# Side-chain replacements in an antibody Fv directed at RsfS

The antibody Fv examined here covers a mostly helical surface of RsfS, a ribosomal silencing factor from Gammaproteobacteria. One helix presents a cluster of aspartates and a leucine, while another offers an arginine, a methionine and several polar side chains.

Target sequence: MQGKALQDFVIDKIDDLKGQDIVAIDVHGKSSITDCMIICTGTSTRHVMSIADHVVQESRAAGMLPLGVEGEAAADWIVVDLGDVMVHVMQEESRRLYELEKTLELMREVAAGGRWHQNAGLGTDRL

Starting Fv: VH: QVQLVQSGAEVKKPGASVKVSCKAFGYRFILFLIHWVRQAPGQGLEWVGWIDSNDGETNYAQKFQGRVTMTRDTSISTAYMELSRLRSDDTAVYYCARSFNLSGYLDIWGQGTMVTVSS VL: DIQMTQSPSSVSASVGDRVTIACRASESVGNELNWYQQRPGKAPQLLIYAASKLQSGVPSRFSGSGSGTDFTLTINSLQPEDFATYYCQQDDETPYTFGGGTKLEIK

Here is the predicted structure of the unmutated complex.
């Protein structure tokens, strides 16, 4: 399972546990490790853990072994790497703080219309 | 494999208590609720209550309030239901079953424990 | 408490038949309605949750529909292993009440 079908599968599993504010962001051409990011909100660390665990277990049951899971210890932000899809399960506070979806949408817009990234070598600080 | 394994059948006299255990395997015990559901011979399903495996919070159906106590031991992934002052109409199979936190659909069930109350 | 009423209480059918079972809640439960199958001498098993979502490993001949107060479980092309008792259950508010059951028997 891959592409749109994998996105729909993940969204369905997040919805099973009433994950909030589900957003899917196409990052094809912006990230070398995934094509899509799915972001959702859990209402507590326990809710975040439950959503992420459900996605992991249902992916395994469907024959799609996750490539990695990060952030479970603190559980304010958990990342599940399914290859083509990277799932971010976050508490509202973490989601606002990092503004991940806003940053990725901005990068899509700039990449489509601008060339400012071609100047990345100017002003580089060598540490 | 995800499963719930319950303790064996019990025969009790009226007025006694019974404690049924439910051991969880193959999943993260503290992420779920454990529900107890009973079924009298030839009858339908009756919800008794749940316990939150994480913090031990409970919710009991009013019919059982004052006679049922649910506990858990997270170190051995086991939930318990104790029913006191048994009556003959407490004769039933008692099931444990799990749900996700914040949901009440019961995706994994134990095999059931027959409790017989007879004089 | 939300009362759950199932109909019919029993149904006789043949292998290959289409069977429908109704469940009515005494007040709206949104889509918080689940279906279970119980074979004789066995624990119940989840078939359908959230009114229409098929539990992993459940055959596609089972389907659920409805919202609010009126719900239906449908079994297409009945198989021998489908002879069992079926229960609906609401999980909108505690106590999480069950319907009275529908016994499906071979004709």
């Amino acid at each position: 399972m891959q592409g749109k079908a994998l996105q729909d599968f993940v969204i369905d599993k997040i919805d099973d546990l009433k994950g909030q504010d589900i957003v899917a962001i196409d990052v094809h051409g912006k990230s070398s490790i995934t094509d899509c990011m799915i972001i959702c909100t859990g209402t507590s660390t326990r809710h975040v853990m439950s959503i992420a665990d459900h996605v992991v277990q249902e992916s395994r049951a469907a024959g799609m072994l996750p490539l990695g899971v990060e952030g479970e210890a603190a559980a304010d932000w958990i990342v599940v790497d399914l290859g083509d899809v990277m799932v971010h399960v976050m508490q509202e506070e973490s989601r606002r703080l990092y503004e991940l979806e806003k940053t990725l949408e901005l990068m899509r817009e700039v990449a489509a219309g601008g060339r400012w990234h071609q100047n990345a070598g100017l002003g580089t600080d060598r540490l | 494999q995800v499963q719930l394994v319950q303790s064996g059948a019990e025969v009790k006299k009226p007025g006694a208590s019974v404690k049924v255990s439910c051991k969880a395997f193959g999943y993260r015990f503290i992420l779920f609720l454990i529900h107890w559901v009973r079924q009298a011979p030839g009858q339908g399903l009756e919800w008794v209550g749940w316990i939150d495996s994480n913090d031990g919070e409970t919710n009991y159906a009013q019919k059982f309030q004052g006679r049922v106590t649910m506990t858990r031991d997270t170190s051995i992934s086991t939930a318990y239901m104790e029913l006191s002052r048994l009556r003959s109409d407490d004769t039933a199979v008692y099931y444990c079953a799990r749900s996700f936190n914040l949901s009440g659909y019961l995706d994994i069930w134990g095999q059931g424990t027959m409790v017989t109350v007879s004089s | 408490d939300i009362q759950m009423t199932q109909s019919p209480s029993s149904v006789s059918a043949s292998v290959g038949d289409r069977v429908t079972i109704a469940c009515r809640a005494s007040e709206s439960v949104g889509n918080e309605l689940n279906w279970y199958q119980q074979r004789p001498g066995k624990a119940p098993q989840l078939l359908i949750y959230a009114a229409s979502k098929l539990q992993s490993g459940v055959p596609s001949r089972f389907s659920g529909s409805g919202s609010g107060t009126d719900f239906t479980l449908t079994i297409n092309s009945l198989q021998p292993e489908d002879f069992a008792t079926y229960y609906c259950q609401q999980d909108d508010e505690t106590p999480y009440t069950f319907g009275g059951g529908t016994k499906l028997e071979i004709k």

All structures and outcomes described are computed predictions, so real binding may differ. Numbering is sequential along each chain. Binder residues are labelled heavy or light, and their contact partners belong to the target. Each round applies replacements to the template, meaning the best design so far.

## 1. Heavy Asp52Glu

Heavy Asp52, in CDR-H2, forms a salt bridge with target Arg46. With glutamate in its place, predicted affinity falls sharply, and the template is kept. The variant cannot be placed reliably on the target. Since the charge is unchanged, the bridge may depend on the shorter reach of aspartate.

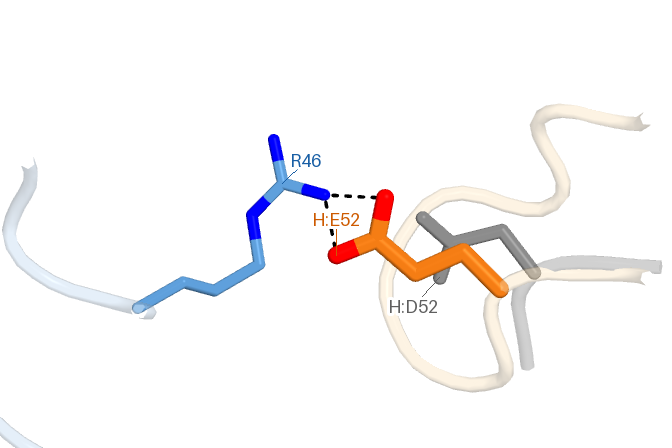
Heavy Asp52Glu beside target Arg46, with the old side chain gray, the new one orange and the target blue. Each close-up shows one of several predicted models, with close polar atoms joined by dashes; the text goes by what most predictions agree on, which may be fewer bonds.

## 2. Heavy Phe100Tyr

Heavy Phe100, in CDR-H3, rests against target Leu17 and His54. Predicted affinity rises with tyrosine, and this variant becomes the template. The ring keeps both contacts and adds Ser50, with hydrogen bonds to Asp53 and the His54 backbone. Light Y49's ring hydroxyl position also becomes productive toward Lys13, with which this tyrosine gains a hydrogen bond. The new hydroxyl on heavy Tyr100 probably suits the polar rim of its site.

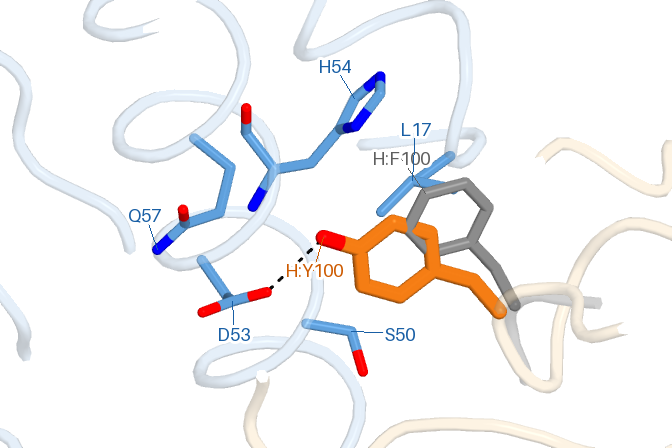
Heavy Phe100Tyr among target Leu17, Ser50, Asp53 and His54.

## 3. Light Glu32Phe/Tyr49Asn/Lys53Tyr

Light Glu32 in CDR-L1 pairs with target Lys18, light Tyr49 in the framework hydrogen-bonds to Lys13 and Asp16, and light Lys53 in CDR-L2 bridges Asp12, Asp15 and Asp16. Predicted affinity decreases greatly, and the replacements are dropped. No dependable pose emerges. Losing complementary charges is a plausible cause, although no single replacement is isolated.

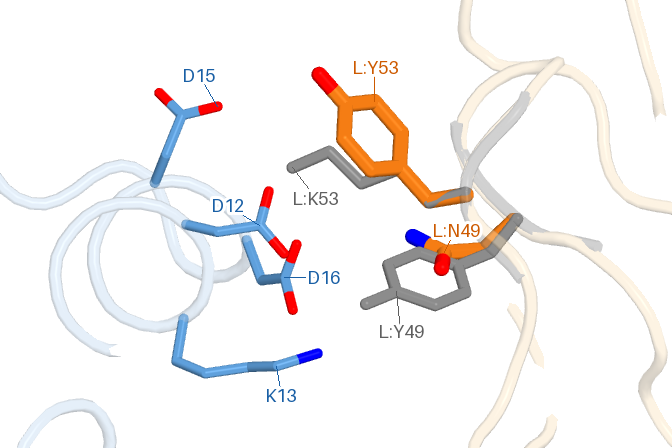
Light Tyr49Asn/Lys53Tyr overlaid on the template's pose, near target Asp12, Lys13, Asp15 and Asp16.

## 4. Heavy Asn101Pro/Leu102Gly/Tyr105Pro

Within CDR-H3, heavy Asn101 lies against target Arg46 and heavy Leu102 against His47, while heavy Tyr105 grazes Asp16, Leu17 and His54. A steep fall in predicted affinity leaves the template unchanged. The binding mode is uncertain, perhaps because two rigid prolines and a flexible glycine reshape the loop.

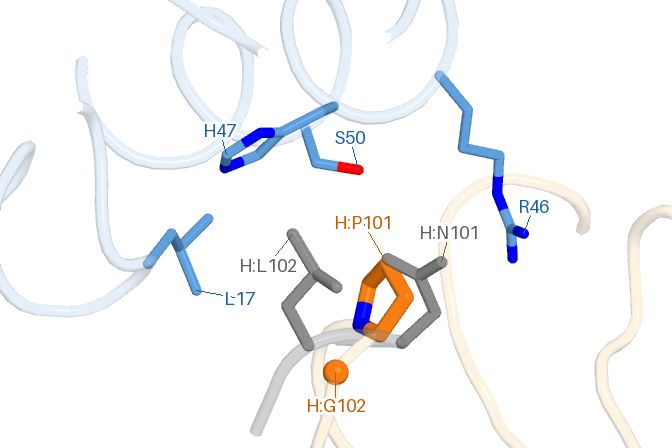
Heavy Asn101Pro/Leu102Gly overlaid on the template's pose, near target Arg46 and His47.

## 5. Heavy Leu102Gly and light Tyr49Asn

Heavy Leu102 contacts target His47, and light Tyr49 bonds to Lys13 and Asp16. Predicted affinity falls markedly, so the pair is set aside. The complex is not modelled with confidence. Both side chains shrink, which probably removes packing at separate parts of the interface.

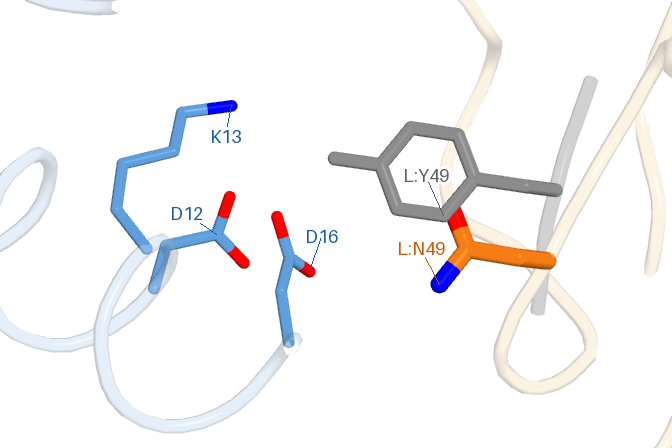
Light Tyr49Asn with target Asp12, Lys13 and Asp16.

## 6. Heavy Leu102Tyr

Here only heavy Leu102, the neighbour of target His47, is replaced. The decrease in predicted affinity is large, and the template stands. There is no trustworthy pose to inspect, but the loop in its present form may not accommodate an aromatic ring.

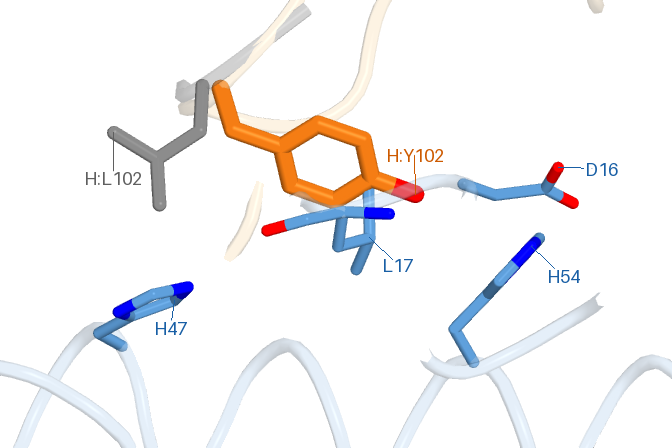
Heavy Leu102Tyr overlaid on the template's pose, near target Leu17 and His47.

## 7. Heavy Leu31Glu/Tyr100Asp/Leu102Val

Heavy Leu31, in CDR-H1, leans on target Met49 and Asp53. Heavy Tyr100 also engages Asp53, and heavy Leu102 meets His47. Predicted affinity falls far below that of the template, which is retained. The variant's placement is unresolved. Two new carboxylates near Asp53 could be repelled, and hydrophobic surface is lost as well.

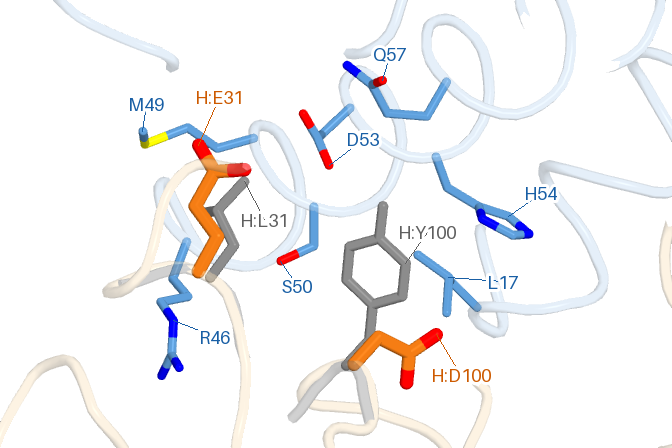
Heavy Leu31Glu/Tyr100Asp overlaid on the template's pose, near target Met49, Asp53 and His54.

## 8. Heavy Asn54Asp/Asn101Ala and light Lys53Arg

Heavy Asn54, in CDR-H2, brushes target Arg46, heavy Asn101 sits against it, and light Lys53 bridges the aspartate cluster. Predicted affinity is essentially unchanged, and the template stays. Both heavy positions keep their contacts. Light Arg53 retains only the Asp16 bridge but bonds to the Asp12 backbone, so small gains and losses may cancel.

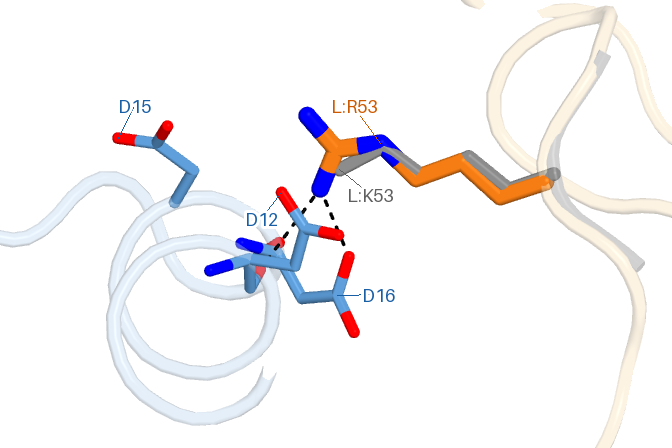
Light Lys53Arg with target Asp12, Asp15 and Asp16.

## 9. Heavy Leu102Phe

Phenylalanine replaces heavy Leu102 next to target His47. Predicted affinity decreases sharply, and leucine is kept. As in round 6, no reliable pose results, which suggests that the difficulty in this loop lies with the ring and not with a hydroxyl.

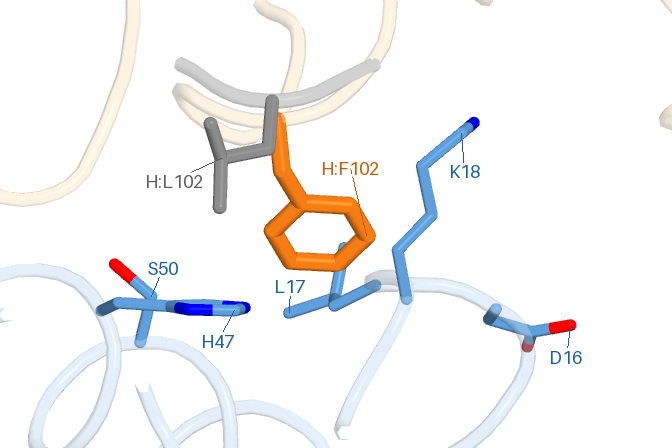
Heavy Leu102Phe overlaid on the template's pose, near target Leu17, His47 and Ser50.

## 10. Heavy Asn54Asp/Asn101Pro/Leu102Tyr

Heavy Asn54 and Asn101 flank target Arg46, the former only loosely, and heavy Leu102 touches His47. Predicted affinity increases greatly, and all three replacements enter the template. Heavy Tyr102 nestles among Leu17, Arg46, His47 and Ser50, bonding to the His47 backbone and, through its own backbone, to Lys18. Heavy Asp54 and Pro101 only skim Arg46.

The same tyrosine alone is strongly disfavored in round 6, so its effect depends on its companions. Proline may reposition the loop to admit the ring, although a contribution from the aspartate cannot be excluded.

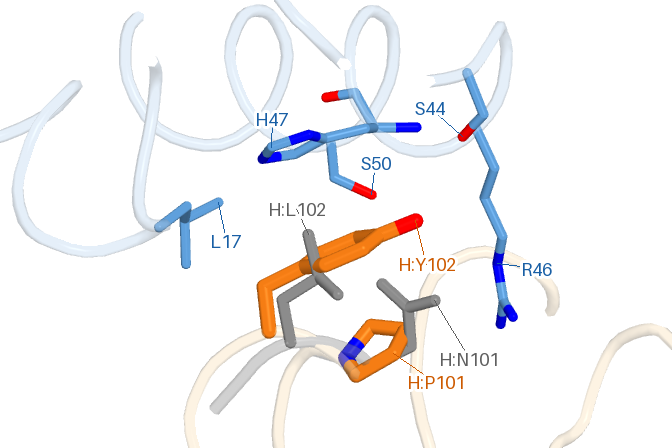
Heavy Asn101Pro/Leu102Tyr with target Leu17, Arg46, His47 and Ser50.

## 11. Heavy Ile30Gly/Leu31Gly

In CDR-H1, the backbone of heavy Ile30 bonds to target Arg46, and heavy Leu31 covers Met49 and Asp53. Predicted affinity falls steeply, and neither glycine is adopted. Both scarcely reach Arg46. Heavy Arg28 loses its bridge to Glu72 and heavy Tyr100 its bond to Asp53. New contacts, including a bridge from heavy Asp54 to Arg46, apparently cannot compensate for a looser CDR-H1.

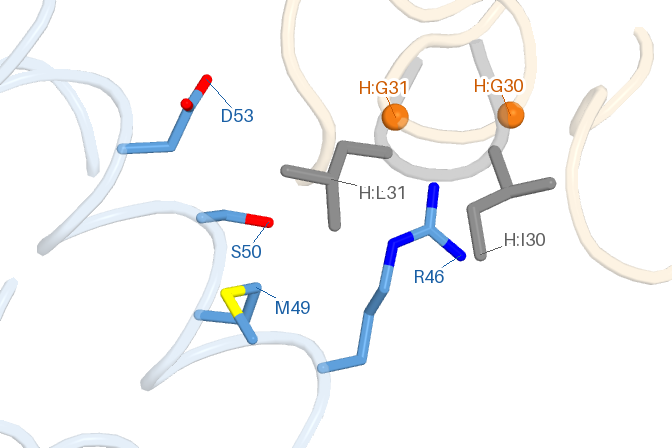
Heavy Ile30Gly/Leu31Gly with target Arg46, Met49 and Asp53.

## 12. Heavy Pro101Ala/Tyr102Gln

Heavy Pro101 has little contact with target Arg46, whereas heavy Tyr102 spans Leu17, Arg46, His47 and Ser50. Predicted affinity rises, making this variant the template. Heavy Ala101 settles against Arg46, and heavy Gln102 keeps Leu17 and His47 while hydrogen-bonding to Ser50. A flexible amide may fit this partly polar site more easily than a ring, but the two replacements are not tested separately.

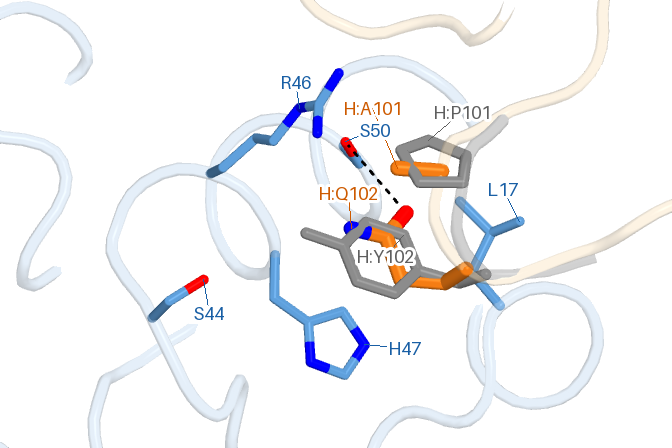
Heavy Pro101Ala/Tyr102Gln with target Leu17, Arg46, His47 and Ser50.

## 13. Heavy Arg28His/Gln102Leu and light Tyr49Arg

Heavy Arg28 pairs with target Glu72, heavy Gln102 engages Leu17, His47 and Ser50, and light Tyr49 bonds to Lys13 and Asp16. The result is a large decrease in predicted affinity, and the template holds. Heavy His28 loses the bridge, and heavy Leu102 keeps only His47. Light Arg49 bridges Asp12 and Asp16 but approaches the similarly charged Lys13. Any of these changes could contribute.

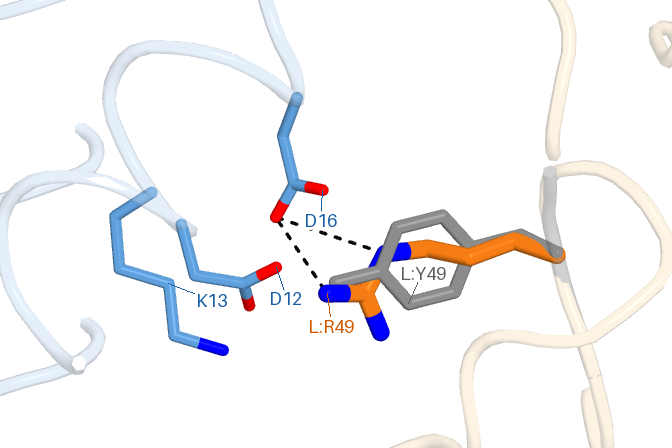
Light Tyr49Arg with target Asp12, Lys13 and Asp16.

## 14. Heavy Tyr105Pro

Heavy Tyr105 makes only glancing contact with target Asp16, Leu17 and His54. With proline, predicted affinity falls heavily, so tyrosine remains. No confident arrangement is obtained, and such slight contacts do not explain the loss. Proline may distort CDR-H3, or the ring may support the loop internally.

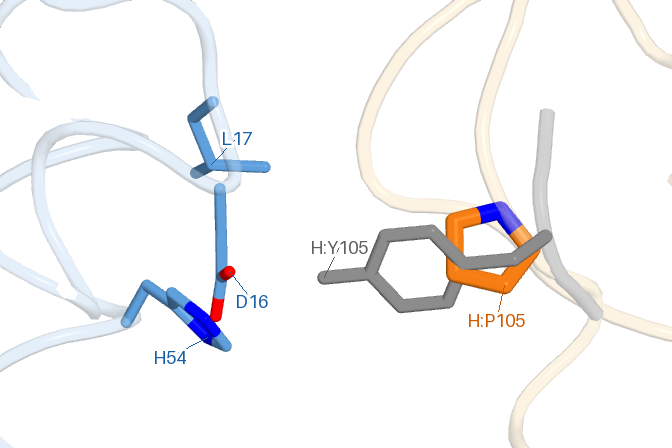
Heavy Tyr105Pro overlaid on the template's pose, near target Asp16, Leu17 and His54.

## 15. Heavy Tyr100Ser

Heavy Tyr100 lies across target Leu17, Ser50 and His54 and bonds to Asp53. Predicted affinity holds roughly steady, and the template is not replaced. Serine keeps only the Leu17 contact, heavy Ser103 gains a bond to the Asp16 backbone, and light Ser56 loses one to Glu58. The contacts do not readily explain this tolerance, but the ring appears dispensable in this version of the loop.

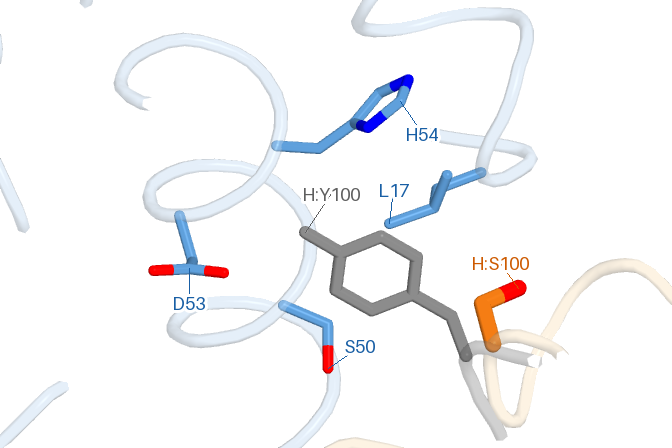
Heavy Tyr100Ser with target Leu17, Ser50, Asp53 and His54.

## 16. Heavy Leu31Gln/Phe32Glu and light Lys53Arg

Heavy Leu31 rests on target Met49 and Asp53, heavy Phe32 lightly meets Arg46 and Asp53, and light Lys53 bridges the aspartate cluster. Predicted affinity decreases strongly, and the variant is discarded. Both new heavy residues bond to Arg46 through their backbones, while heavy Ile30 ceases to do so. Light Arg53 preserves the salt bridges, so the likelier causes are reduced packing by heavy Gln31 and repulsion between heavy Glu32 and target Asp53.

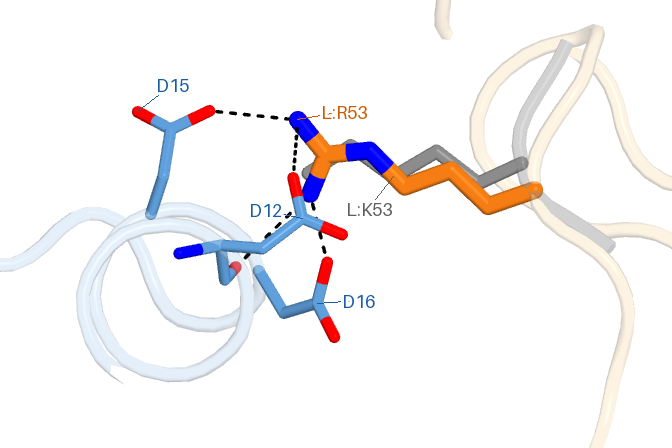
Light Lys53Arg beside target Asp12, Asp15 and Asp16.

## 17. Heavy Leu31Asn/Asp54Glu/Gln102His

Heavy Leu31 contacts target Met49 and Asp53, heavy Asp54 hardly reaches Arg46, and heavy Gln102 meets Leu17, His47 and Ser50. Predicted affinity falls by a wide margin, leaving the template in place. Heavy Glu54 gains a bridge to Arg46, but heavy Asn31 makes only faint contacts, and heavy His102 exchanges Leu17 and Ser50 for Arg46. These losses probably outweigh the added bridge.

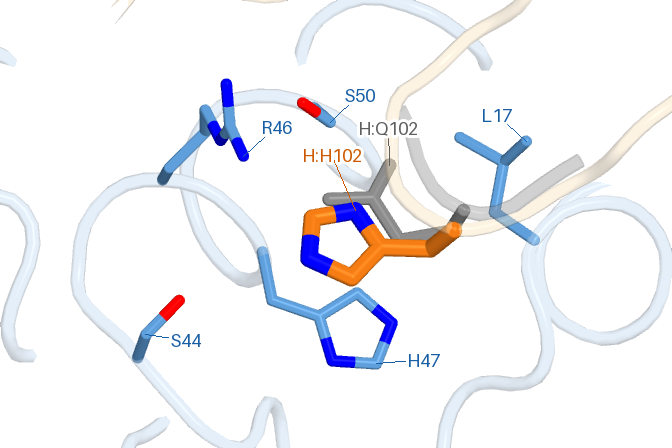
Heavy Gln102His with target Leu17, Arg46, His47 and Ser50.

## The preferred design and its interface

The highest-ranked variant is that of round 12, which carries heavy Asn54Asp/Phe100Tyr/Asn101Ala/Leu102Gln. Its predicted affinity is far above that of the starting Fv, and its interface is modelled with confidence.

Final Fv: VH: QVQLVQSGAEVKKPGASVKVSCKAFGYRFILFLIHWVRQAPGQGLEWVGWIDSDDGETNYAQKFQGRVTMTRDTSISTAYMELSRLRSDDTAVYYCARSYAQSGYLDIWGQGTMVTVSS VL: DIQMTQSPSSVSASVGDRVTIACRASESVGNELNWYQQRPGKAPQLLIYAASKLQSGVPSRFSGSGSGTDFTLTINSLQPEDFATYYCQQDDETPYTFGGGTKLEIK

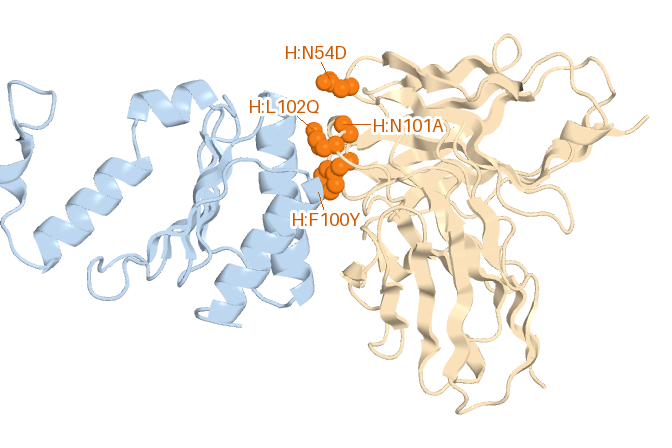
The whole final complex, with the target pale blue, the binder pale orange and side chains that differ from the start as orange spheres.

The predictions favor complementary charges around the site: heavy Asp52 for target Arg46, heavy Arg28 for Glu72, light Glu32 for Lys18 and a basic residue at light position 53 for the aspartate cluster. They also favor a hydrophobic heavy Leu31 over Met49 and a neutral, hydrogen-bonding light Tyr49 between Lys13 and Asp16. Of these, only heavy Asp52 is tested alone, so the other preferences are less certain.

In CDR-H3, the favored combination is a small alanine at heavy 101 and a glutamine at heavy 102 that reaches Leu17, His47 and Ser50. Tyrosine is preferred to phenylalanine at heavy 100, although serine serves about as well as tyrosine in the final loop. The predictions argue against lengthening heavy Asp52, introducing acids near target Asp53, reducing heavy 30 and 31 to glycine, or placing proline at heavy 105. An aromatic ring at heavy 102 is disfavored as a lone replacement, and tyrosine there is favored only alongside heavy Asp54 and Pro101.